Changing a minibinder against a haloalkane dehalogenase

The target was a haloalkane dehalogenase from the Terrabacteria group: MTEQREISPSFPYESKYIDVLGSRMHYVEEGSGDPVLFLHGNPTSSYLWRNIIPHISPIGRCIAPDLIGMGKSDKPDLDYGFFDHSRYVDGFIDALGLGNMTLVIHDWGSALGFHYARRHEGNVKGIAFMEAIVRPVTWDEWPEQARQMFQTFRTPGTGEQMIMEQNMFVEAVLPGAILRKLSPEEMDRYREPYPTPASRKPLWRWPNEIPIDGQPPNVRDAVQAYSEWLGRSQTPKLLLYAQPGAILRNLVGWCRQSIANLKAVEVGPGAHFLQEDDPHGIGEAIAAWMRDEPRS

The starting binder was an 82-residue helical protein: MEFTDIIREKLLKEKNNPEDYFWIFLEILGMIVPFLLSGSKSDEKVKELKERIKAKFKSKGYTITDEEVDRLIESVKRVMEN

This is the structural model for those sequences.
């Protein structure tokens, strides 16, 4: 009999907390050796990485935090802009004394990871990324099928109503951008951190931070800077991409042409939250790439 | 979410194409949610929305009935009322 690999709803990792800038950040940790830092995006948490960690923990110290205001991390009264999150990621790395890291990054976690790596090149020895924010885009470059929805998310008043009051990022965008059907247990794990409109502020702020047609200009400038850095950096990079894909659907070619020292591996099929459709393909590809990575 | 289940069942039954599912899901949700958040909903505007939804399914080679479109709209309404 051929055994099919299961995608488990279980999260069998001890919850840990560390103080960062006066708030507690939640994380899970598994394995030993050099750190492998997993950064999630919107609207997920460390739970996203649950089936990938077992592939990596035999060869590294997996560390998966929940971003500030997300997952089980504290929800201080912030604007939750990109630079707020960046400050807390910097603080998290410093508080745990993480050095010589491999980054495994997705969505807004990719922007945070690339932004960190550009500013701290000596501390990052490899970057694996998927469905990532690799450069600023125009609305014409944004997937046309998602254009109206994201323009609505970014409309003052309407966006708050959709995302904070109606919880549409968790209840619709998340399961819709996963090809398989999430179980009720899996959905509850993603839903749990966001019981009230106020708790959903980070989920609303994130789509408003995407640099599209030059807006917002402060995030556009940061994303442009690390995009240029990606073109010159010799840090080993692994792109995991899938069909149909979502935010990288039309950008895989650009990544291959523009990002230095890049290996690209197709996984999936999958849309945006690839980790929920092919976690084992992702985990195997990262583990194989880490074993082949030059020592420094 | 019932909305994603309705679309999955429809598309898998006819063509079993995950790419069609994802793109139709995004586009249909992007039509329905702004409509439901808008002000007064005349019979003309409801009819226009339903015709846009049917046209999108047809453009990808699927058929969809008025009753199925009503189910899609109602399923999004239920999520938005939670």
């Amino acid at each position: 009999m051929t055994e099919q690999r299961e995608i488990s709803p279980s999260f069998p990792y001890e919850s840990k907390y560390i103080d960062v800038l006066g708030s507690r950040m939640h994380y899970v940790e598994e394995g030993s050796g050099d750190p492998v830092l997993f950064l999630h995006g919107n609207p997920t948490s460390s739970y996203l990485w649950r089936n990938i960690i077992p592939h990596i923990s035999p060869i590294g110290r997996c560390i998966a935090p929940d971003l500030i205001g997300m997952g089980k991390s504290d929800k201080p009264d912030l604007d939750y802009g990109f630079f707020d999150h960046s400050r807390y990621v910097d603080g998290f790395i410093d508080a745990l004394g993480l050095g010589n890291m491999t980054l495994v990054i997705h969505d807004w976690g990719s922007a945070l990871g690339f932004h960190y790596a550009r500013r701290h090149e000596g501390n990052v020895k490899g970057i694996a990324f998927m469905e990532a924010i690799v450069r600023p885009v125009t609305w014409d470059e944004w997937p046309e099928q998602a254009r109206q929805m994201f323009q609505t998310f970014r409309t003052p008043g309407t966006g708050e109503q959709m995302i904070m009051e109606q919880n549409m990022f968790v209840e619709a965008v998340l399961p819709g951008a996963i090809l398989r059907k999430l179980s009720p247990e899996e959905m509850d794990r993603y839903r749990e951190p966001y019981p009230t409109p106020a708790s959903r502020k980070p989920l609303w702020r994130w789509p408003n931070e995407i640099p599209i047609d030059g807006q917002p200009p402060n995030v556009r400038d940061a994303v442009q800077a690390y995009s240029e850095w990606l073109g010159r950096s010799q840090t080993p990079k692994l792109l995991l991409y899938a069909q149909p894909g979502a935010i990288l659907r039309n950008l895989v070619g650009w990544c291959r042409q523009s990002i230095a020292n890049l290996k690209a591996v197709e996984v999936g099929p999958g849309a945006h939250f690839l980790q929920e459709d092919d976690p084992h393909g992702i985990g195997e590809a990262i583990a194989a790439w880490m074993r082949d990575e030059p020592r420094s | 979410m019932e909305f994603t289940d309705i679309i999955r069942e429809k598309l898998l039954k006819e063509k079993n194409n995950p790419e069609d599912y994802f793109w139709i899901f995004l586009e249909i949700l992007g039509m329905i949610v702004p409509f439901l958040l808008s002000g007064s909903k005349s019979d003309e505007k409801v009819k226009e929305l339903k015709e846009r939804i049917k046209a999108k399914f047809k453009s990808k080679g699927y058929t969809i009935t008025d009753e199925e479109v009503d189910r899609l709209i109602e399923s999004v309404k239920r999520v938005m009322e939670n």

The site ran across the target's helical residues from Q145 to A177, the loop from I178 to K181, and a further loop patch around P244 and R249. The binder laid its second helix along this surface, with additional contacts from its first and fourth helices. Below, residues with three-digit numbers belong to the target and all others to the binder. Every structure and binding outcome was a computational prediction, and nothing was measured. Each candidate was compared with the parent sequence, meaning the best design up to that point.

The first candidate, T4→H with D5→W, was predicted to lose affinity. In the binder's first helix, T4 had only grazed G176, while D5 had formed a salt bridge with K181. Tryptophan cannot supply that negative charge, which may have mattered, but the candidate could not be placed on the target with confidence, so its new contacts were unknown.

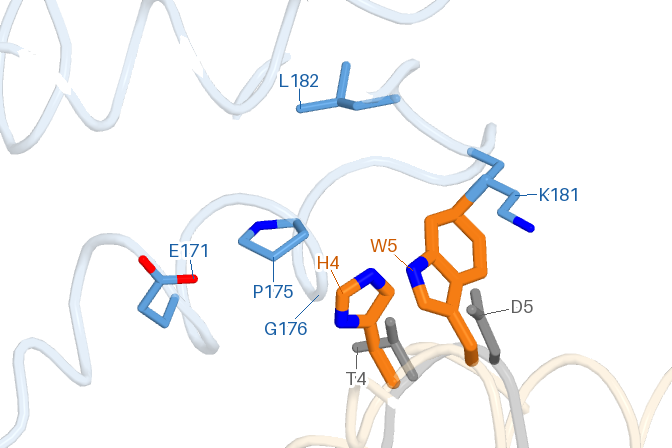
T4→H and D5→W near the target's P175, G176 and K181, with old side chains in gray, new ones in orange and target residues in blue. Dashes in these pictures mark polar contacts in a single prediction; some don't hold up in repeat predictions, and the text doesn't count them.

With M1→N and Y21→N, the parent sequence was expected to remain the better binder. At the binder's N-terminus, M1 had rested on A172, and asparagine instead hydrogen-bonded to the backbone of E171. In the second helix, Y21 had covered L179, whereas N21 made no lasting contact. One new hydrogen bond apparently did not repay the loss of nonpolar packing.

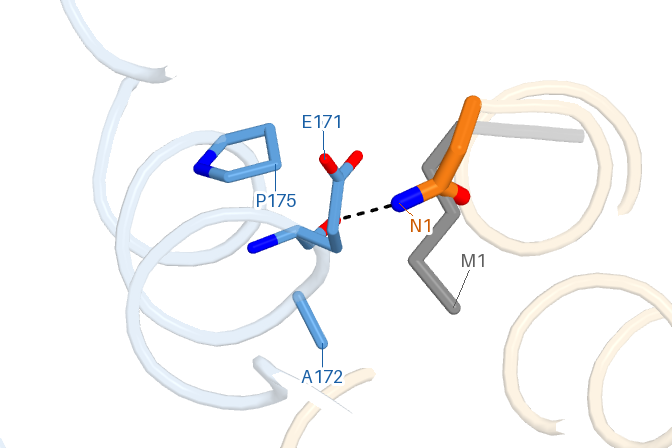
M1→N beside the target's E171, A172 and P175.

Next came L29→M and G30→L, and modelled binding dropped. Midway along the second helix, L29 had packed against M149, but methionine shifted to A172. G30 had made a backbone hydrogen bond to Q148, which gave way to leucine packing on Q148 and M149. Glycine may have allowed a close approach that a larger residue obstructed, though the two changes were not separated.

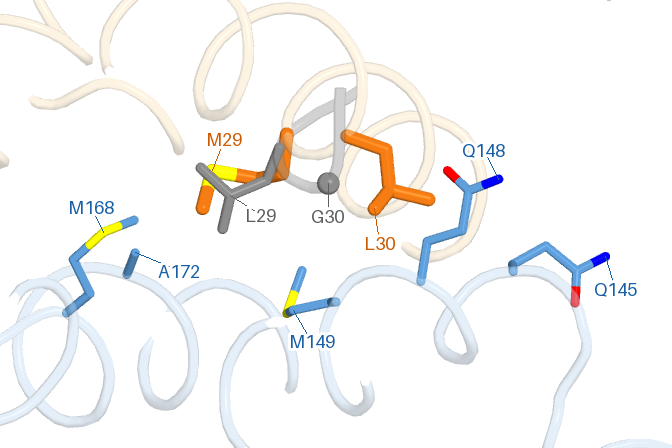
L29→M and G30→L among the target's Q148, M149 and A172.

The M1→Y, L37→R candidate was predicted to keep about the same affinity. Tyrosine moved the N-terminal contact from A172 to P175. At the far end of the second helix, arginine retained leucine's contacts with Q161 and M162 and also reached T158. Its long aliphatic stem could plausibly stand in for leucine. The parent sequence was kept.

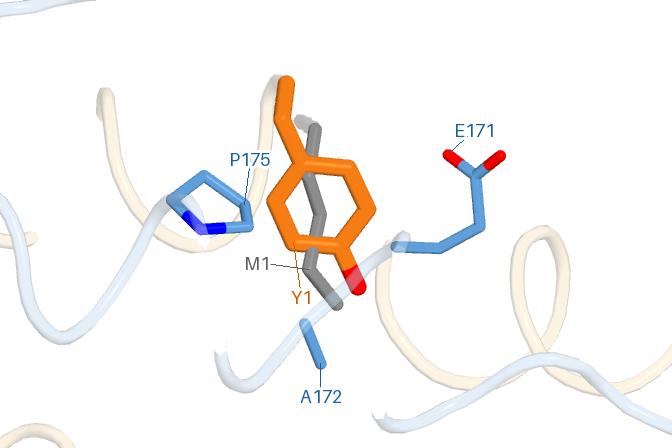
M1→Y beside the target's E171, A172 and P175.

Given F25→I and L29→F, the model favored the parent sequence as the better binder. F25 had spanned A172 and G176, while isoleucine touched only G176. F29 left M149 for M168 and A172. L26 also lost A146, and G30 lost its hydrogen bond to Q148, suggesting that moving the aromatic bulk one turn along disturbed how the helix sat.

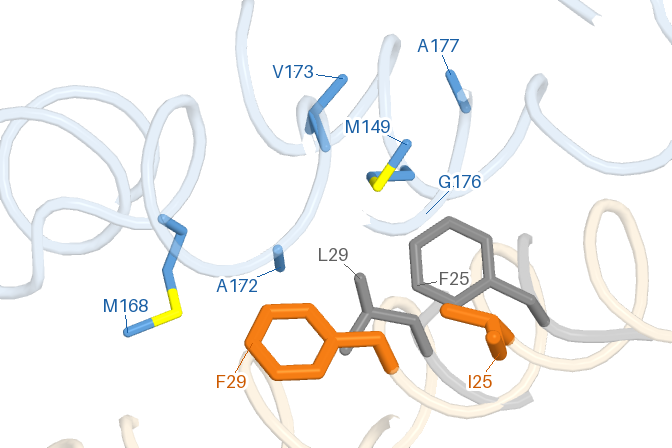
F25→I and L29→F near the target's M149, M168, A172 and G176.

When Y21→W and P34→L were tried, computed binding held about steady. Tryptophan preserved the contact with L179, and both packed on G176 and hydrogen-bonded to its backbone. L34 settled against Q148 and T152, which proline had only brushed. However, the G30 hydrogen bond to Q148 disappeared, so gains and losses may have cancelled. Neither change was retained.

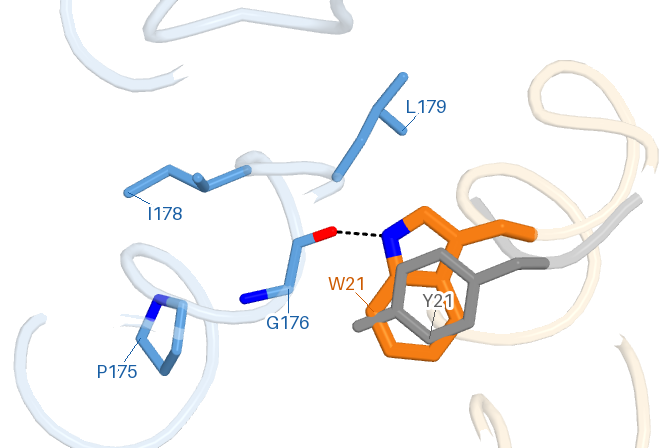
Y21→W beside the target's G176 and L179.

The candidate carrying D5→N and F25→L was predicted to lose affinity. Neutral asparagine gave up the salt bridge and scarcely reached K181, and leucine kept G176 but not A172. The binder's R8 also lost its hydrogen bonds to the backbone of P175, I178 and R180. Either change could have loosened the first helix's hold on that loop.

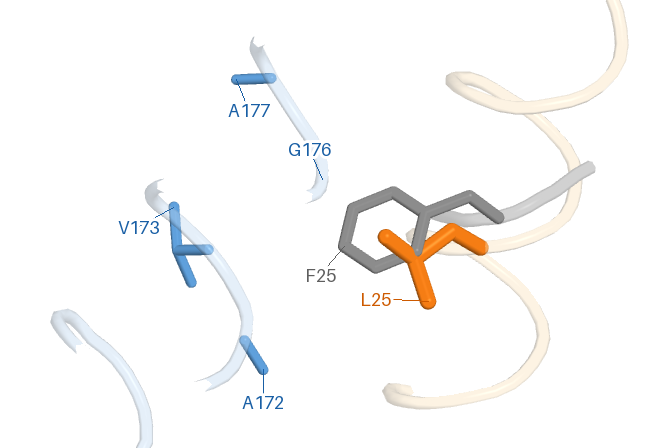
F25→L near the target's A172, G176 and A177.

With W23→E and V33→N, the parent sequence was predicted to be outperformed by a wide margin. W23, in the second helix, had lain against P143, Q145 and R249, while glutamate touched only Q145. N33 packed on M162, as valine had. Elsewhere, L12 gained a contact with L179 and V79 with M168. Removing a bulky ring may have let the binder settle better, and an acid should suit the neighborhood of R249, but the contacts did not fully explain so large a gain. Both changes entered the parent sequence.

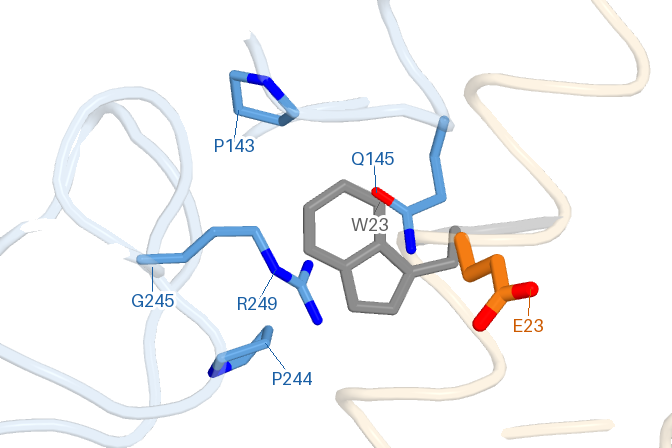
W23→E near the target's P143, Q145 and R249.

Trying T4→S and E27→D left modelled binding essentially level. Serine, like threonine, only skimmed the target around G176. In the second helix, aspartate packed on Q145 just as glutamate had. Both changes shortened a side chain while preserving its chemistry, and neither was carried forward.

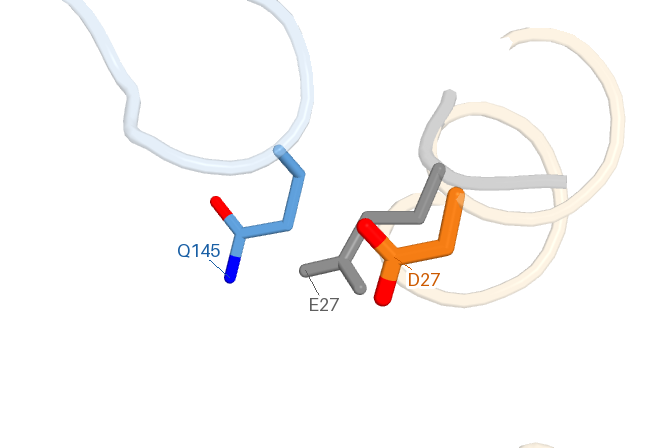
E27→D beside the target's Q145.

The T4→D, E23→D candidate was expected to bind about as well as the parent sequence. D4 turned a marginal contact into a salt bridge with K181, and D23 kept Q145 while adding a salt bridge with R249. Exposed ion pairs often gain little because water already solvates the charges well, and D5 and E19 had offered partners for these residues from the start. The parent sequence stayed as it was.

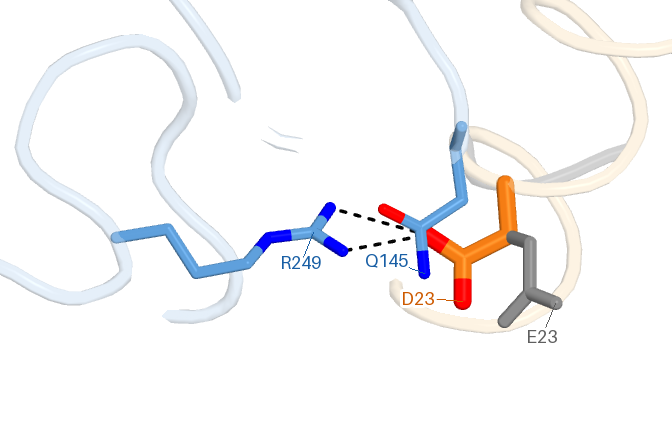
E23→D beside the target's Q145 and R249.

With F25→S and L26→V, the parent sequence was by far the better predicted binder. F25 had lain over G176, but serine only grazed M168. L26 had packed on Q145 and A146, whereas valine turned up against M149 and M162. The contacts of L12 with L179, Y21 with G176 and E27 with Q145 were lost too. Shrinking two central hydrophobic residues seemed to displace the binder.

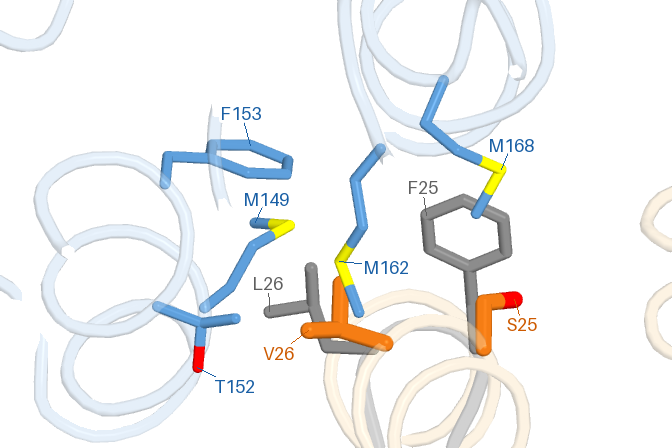
F25→S and L26→V near the target's M149, M162 and M168, with the old binder laid onto the new pose.

The following candidate introduced N33→M and L37→N, and computed binding rose. N33 had touched only M162, but methionine reached into a hydrophobic cluster formed by M149, F153, M162 and M168, a natural setting for a long, flexible, nonpolar side chain. N37 kept leucine's contact with M162 and added a hydrogen bond to Q166. The binder's M80 also gained M168. Both changes plausibly contributed, and both joined the parent sequence.

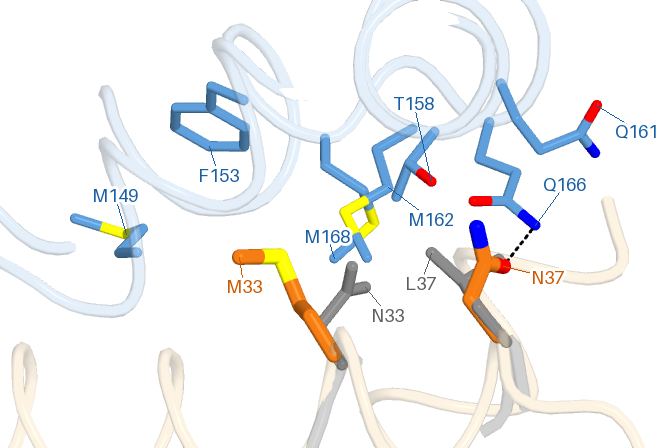
N33→M and L37→N among the target's M149, F153, M162, Q166 and M168.

The E27→D, N37→L candidate was predicted to lose affinity. D27 still packed on Q145, and L37 still touched M162, but the hydrogen bond to Q166 was gone. Because E27→D had been tolerated in an earlier pairing, the likelier cause was the return to leucine, implying that N37 added something alongside M33.

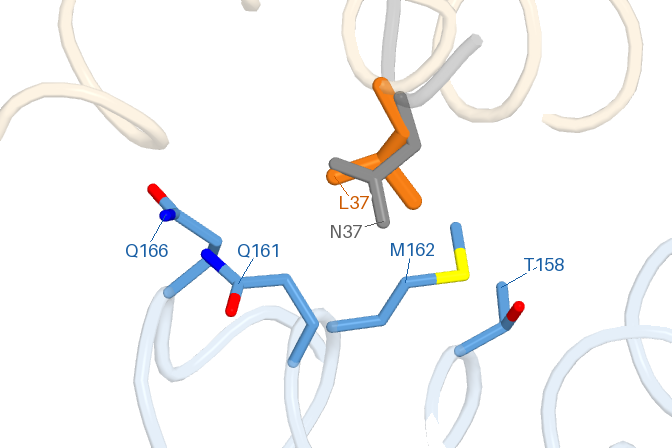
N37→L near the target's M162 and Q166.

With R8→K and V79→I, the parent sequence was roughly matched in predicted binding. Lysine kept the hydrogen bonds to the backbone of P175, I178 and R180, though it lost the one to L179 and arginine's packing on R180 and K181. A positive group facing backbone carbonyls seemed to be the essential feature. In the fourth helix, I79 touched M168 and E171 as valine had. Neither change was adopted.

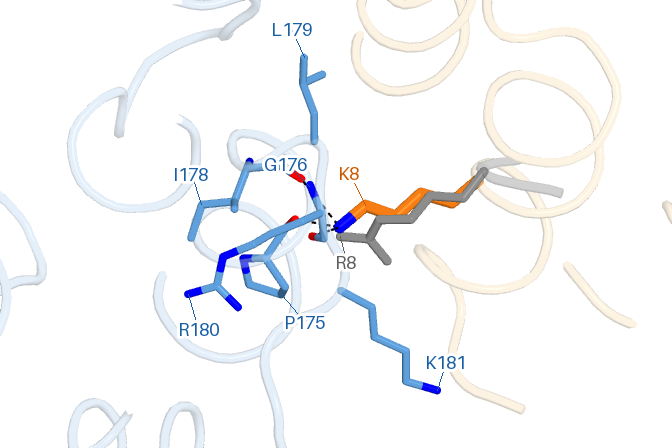
R8→K against the target's backbone from P175 to K181.

After P18→F and L29→I, modelled binding fell. At the start of the second helix, phenylalanine kept proline's contact with L179 and added P269, but L12 lost its hold on L179. I29 only brushed M149 and A172, where leucine had packed properly. Isoleucine branches close to the backbone and may have fitted less well, although losing a proline suited to the start of a helix could also have cost something.

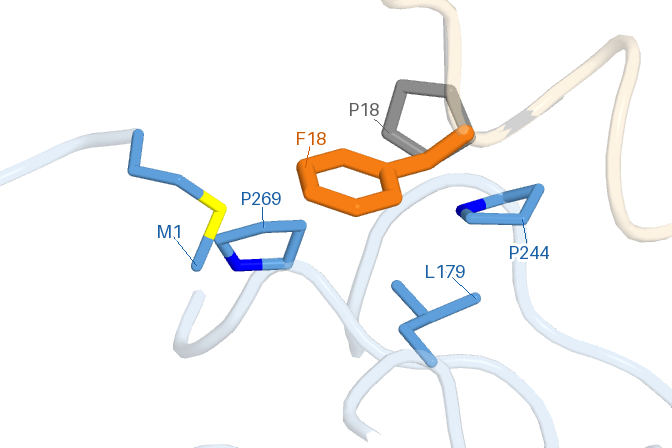
P18→F near the target's L179, P244 and P269.

The M31→Q, V79→F candidate was predicted to lose a great deal of affinity. M31, in the second helix, had barely reached Q148, and glutamine made no stable contact. F79 touched the same M168 and E171 as valine, so local contacts did not explain the loss. Farther away, E19 lost its salt bridge with R249, L12 left L179, and Y21's hydrogen bond moved from G176 to P175. The larger ring may have shifted the binder, or glutamine may have altered its internal packing.

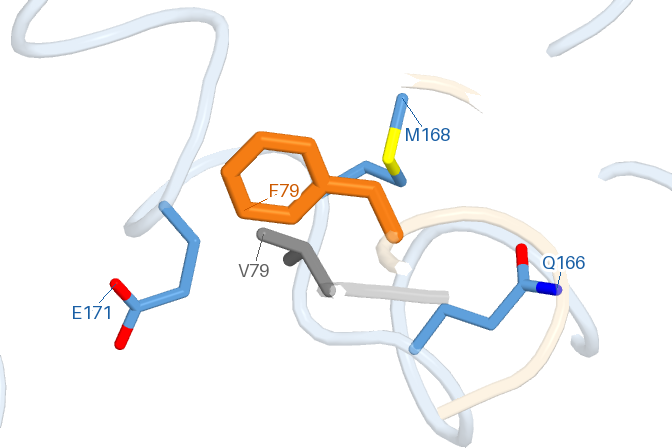
V79→F beside the target's Q166, M168 and E171.

The best design overall differed from the start by W23→E, V33→M (by way of asparagine) and L37→N. It was predicted to bind far better than the starting design, with a confidently modelled interface. Its sequence was: MEFTDIIREKLLKEKNNPEDYFEIFLEILGMIMPFLNSGSKSDEKVKELKERIKAKFKSKGYTITDEEVDRLIESVKRVMEN

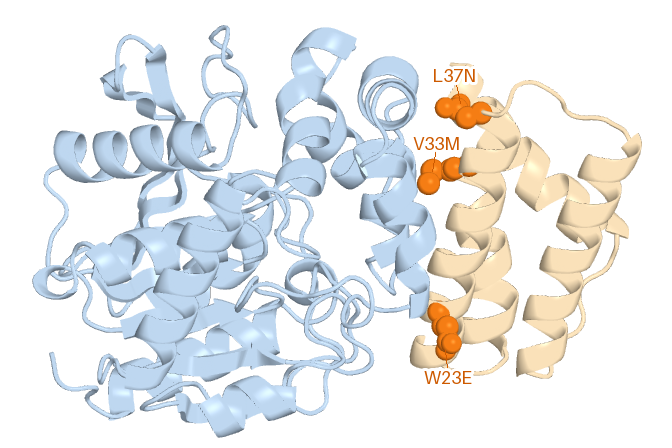
The final complex, with the target in pale blue, the binder in pale orange and side chains that differ from the start as orange spheres.

The predictions favored a hydrophobic face on the binder's second helix, with F25 over G176, L26 on Q145 and A146, L29 on M149 and A172, and M33 in the cluster around F153 and M162. F22, against A177, P244, A246 and A271, belonged to this face but was never varied. Around it, they favored an aromatic residue at 21 on L179, an acid at 23, a close backbone approach at G30 and asparagine at 37 to bond with Q166. In the first helix, they favored an acid at 5 for K181 and arginine or lysine at 8 for the loop backbone, and in the fourth, valine or isoleucine at 79.

Since changes came in pairs, these preferences remained inferences. The predictions argued against shrinking F25 or L26, replacing L29, removing the charge at 5, and placing bulky residues at 23, 30 or 79. Extra salt bridges at the rim brought no clear predicted gain.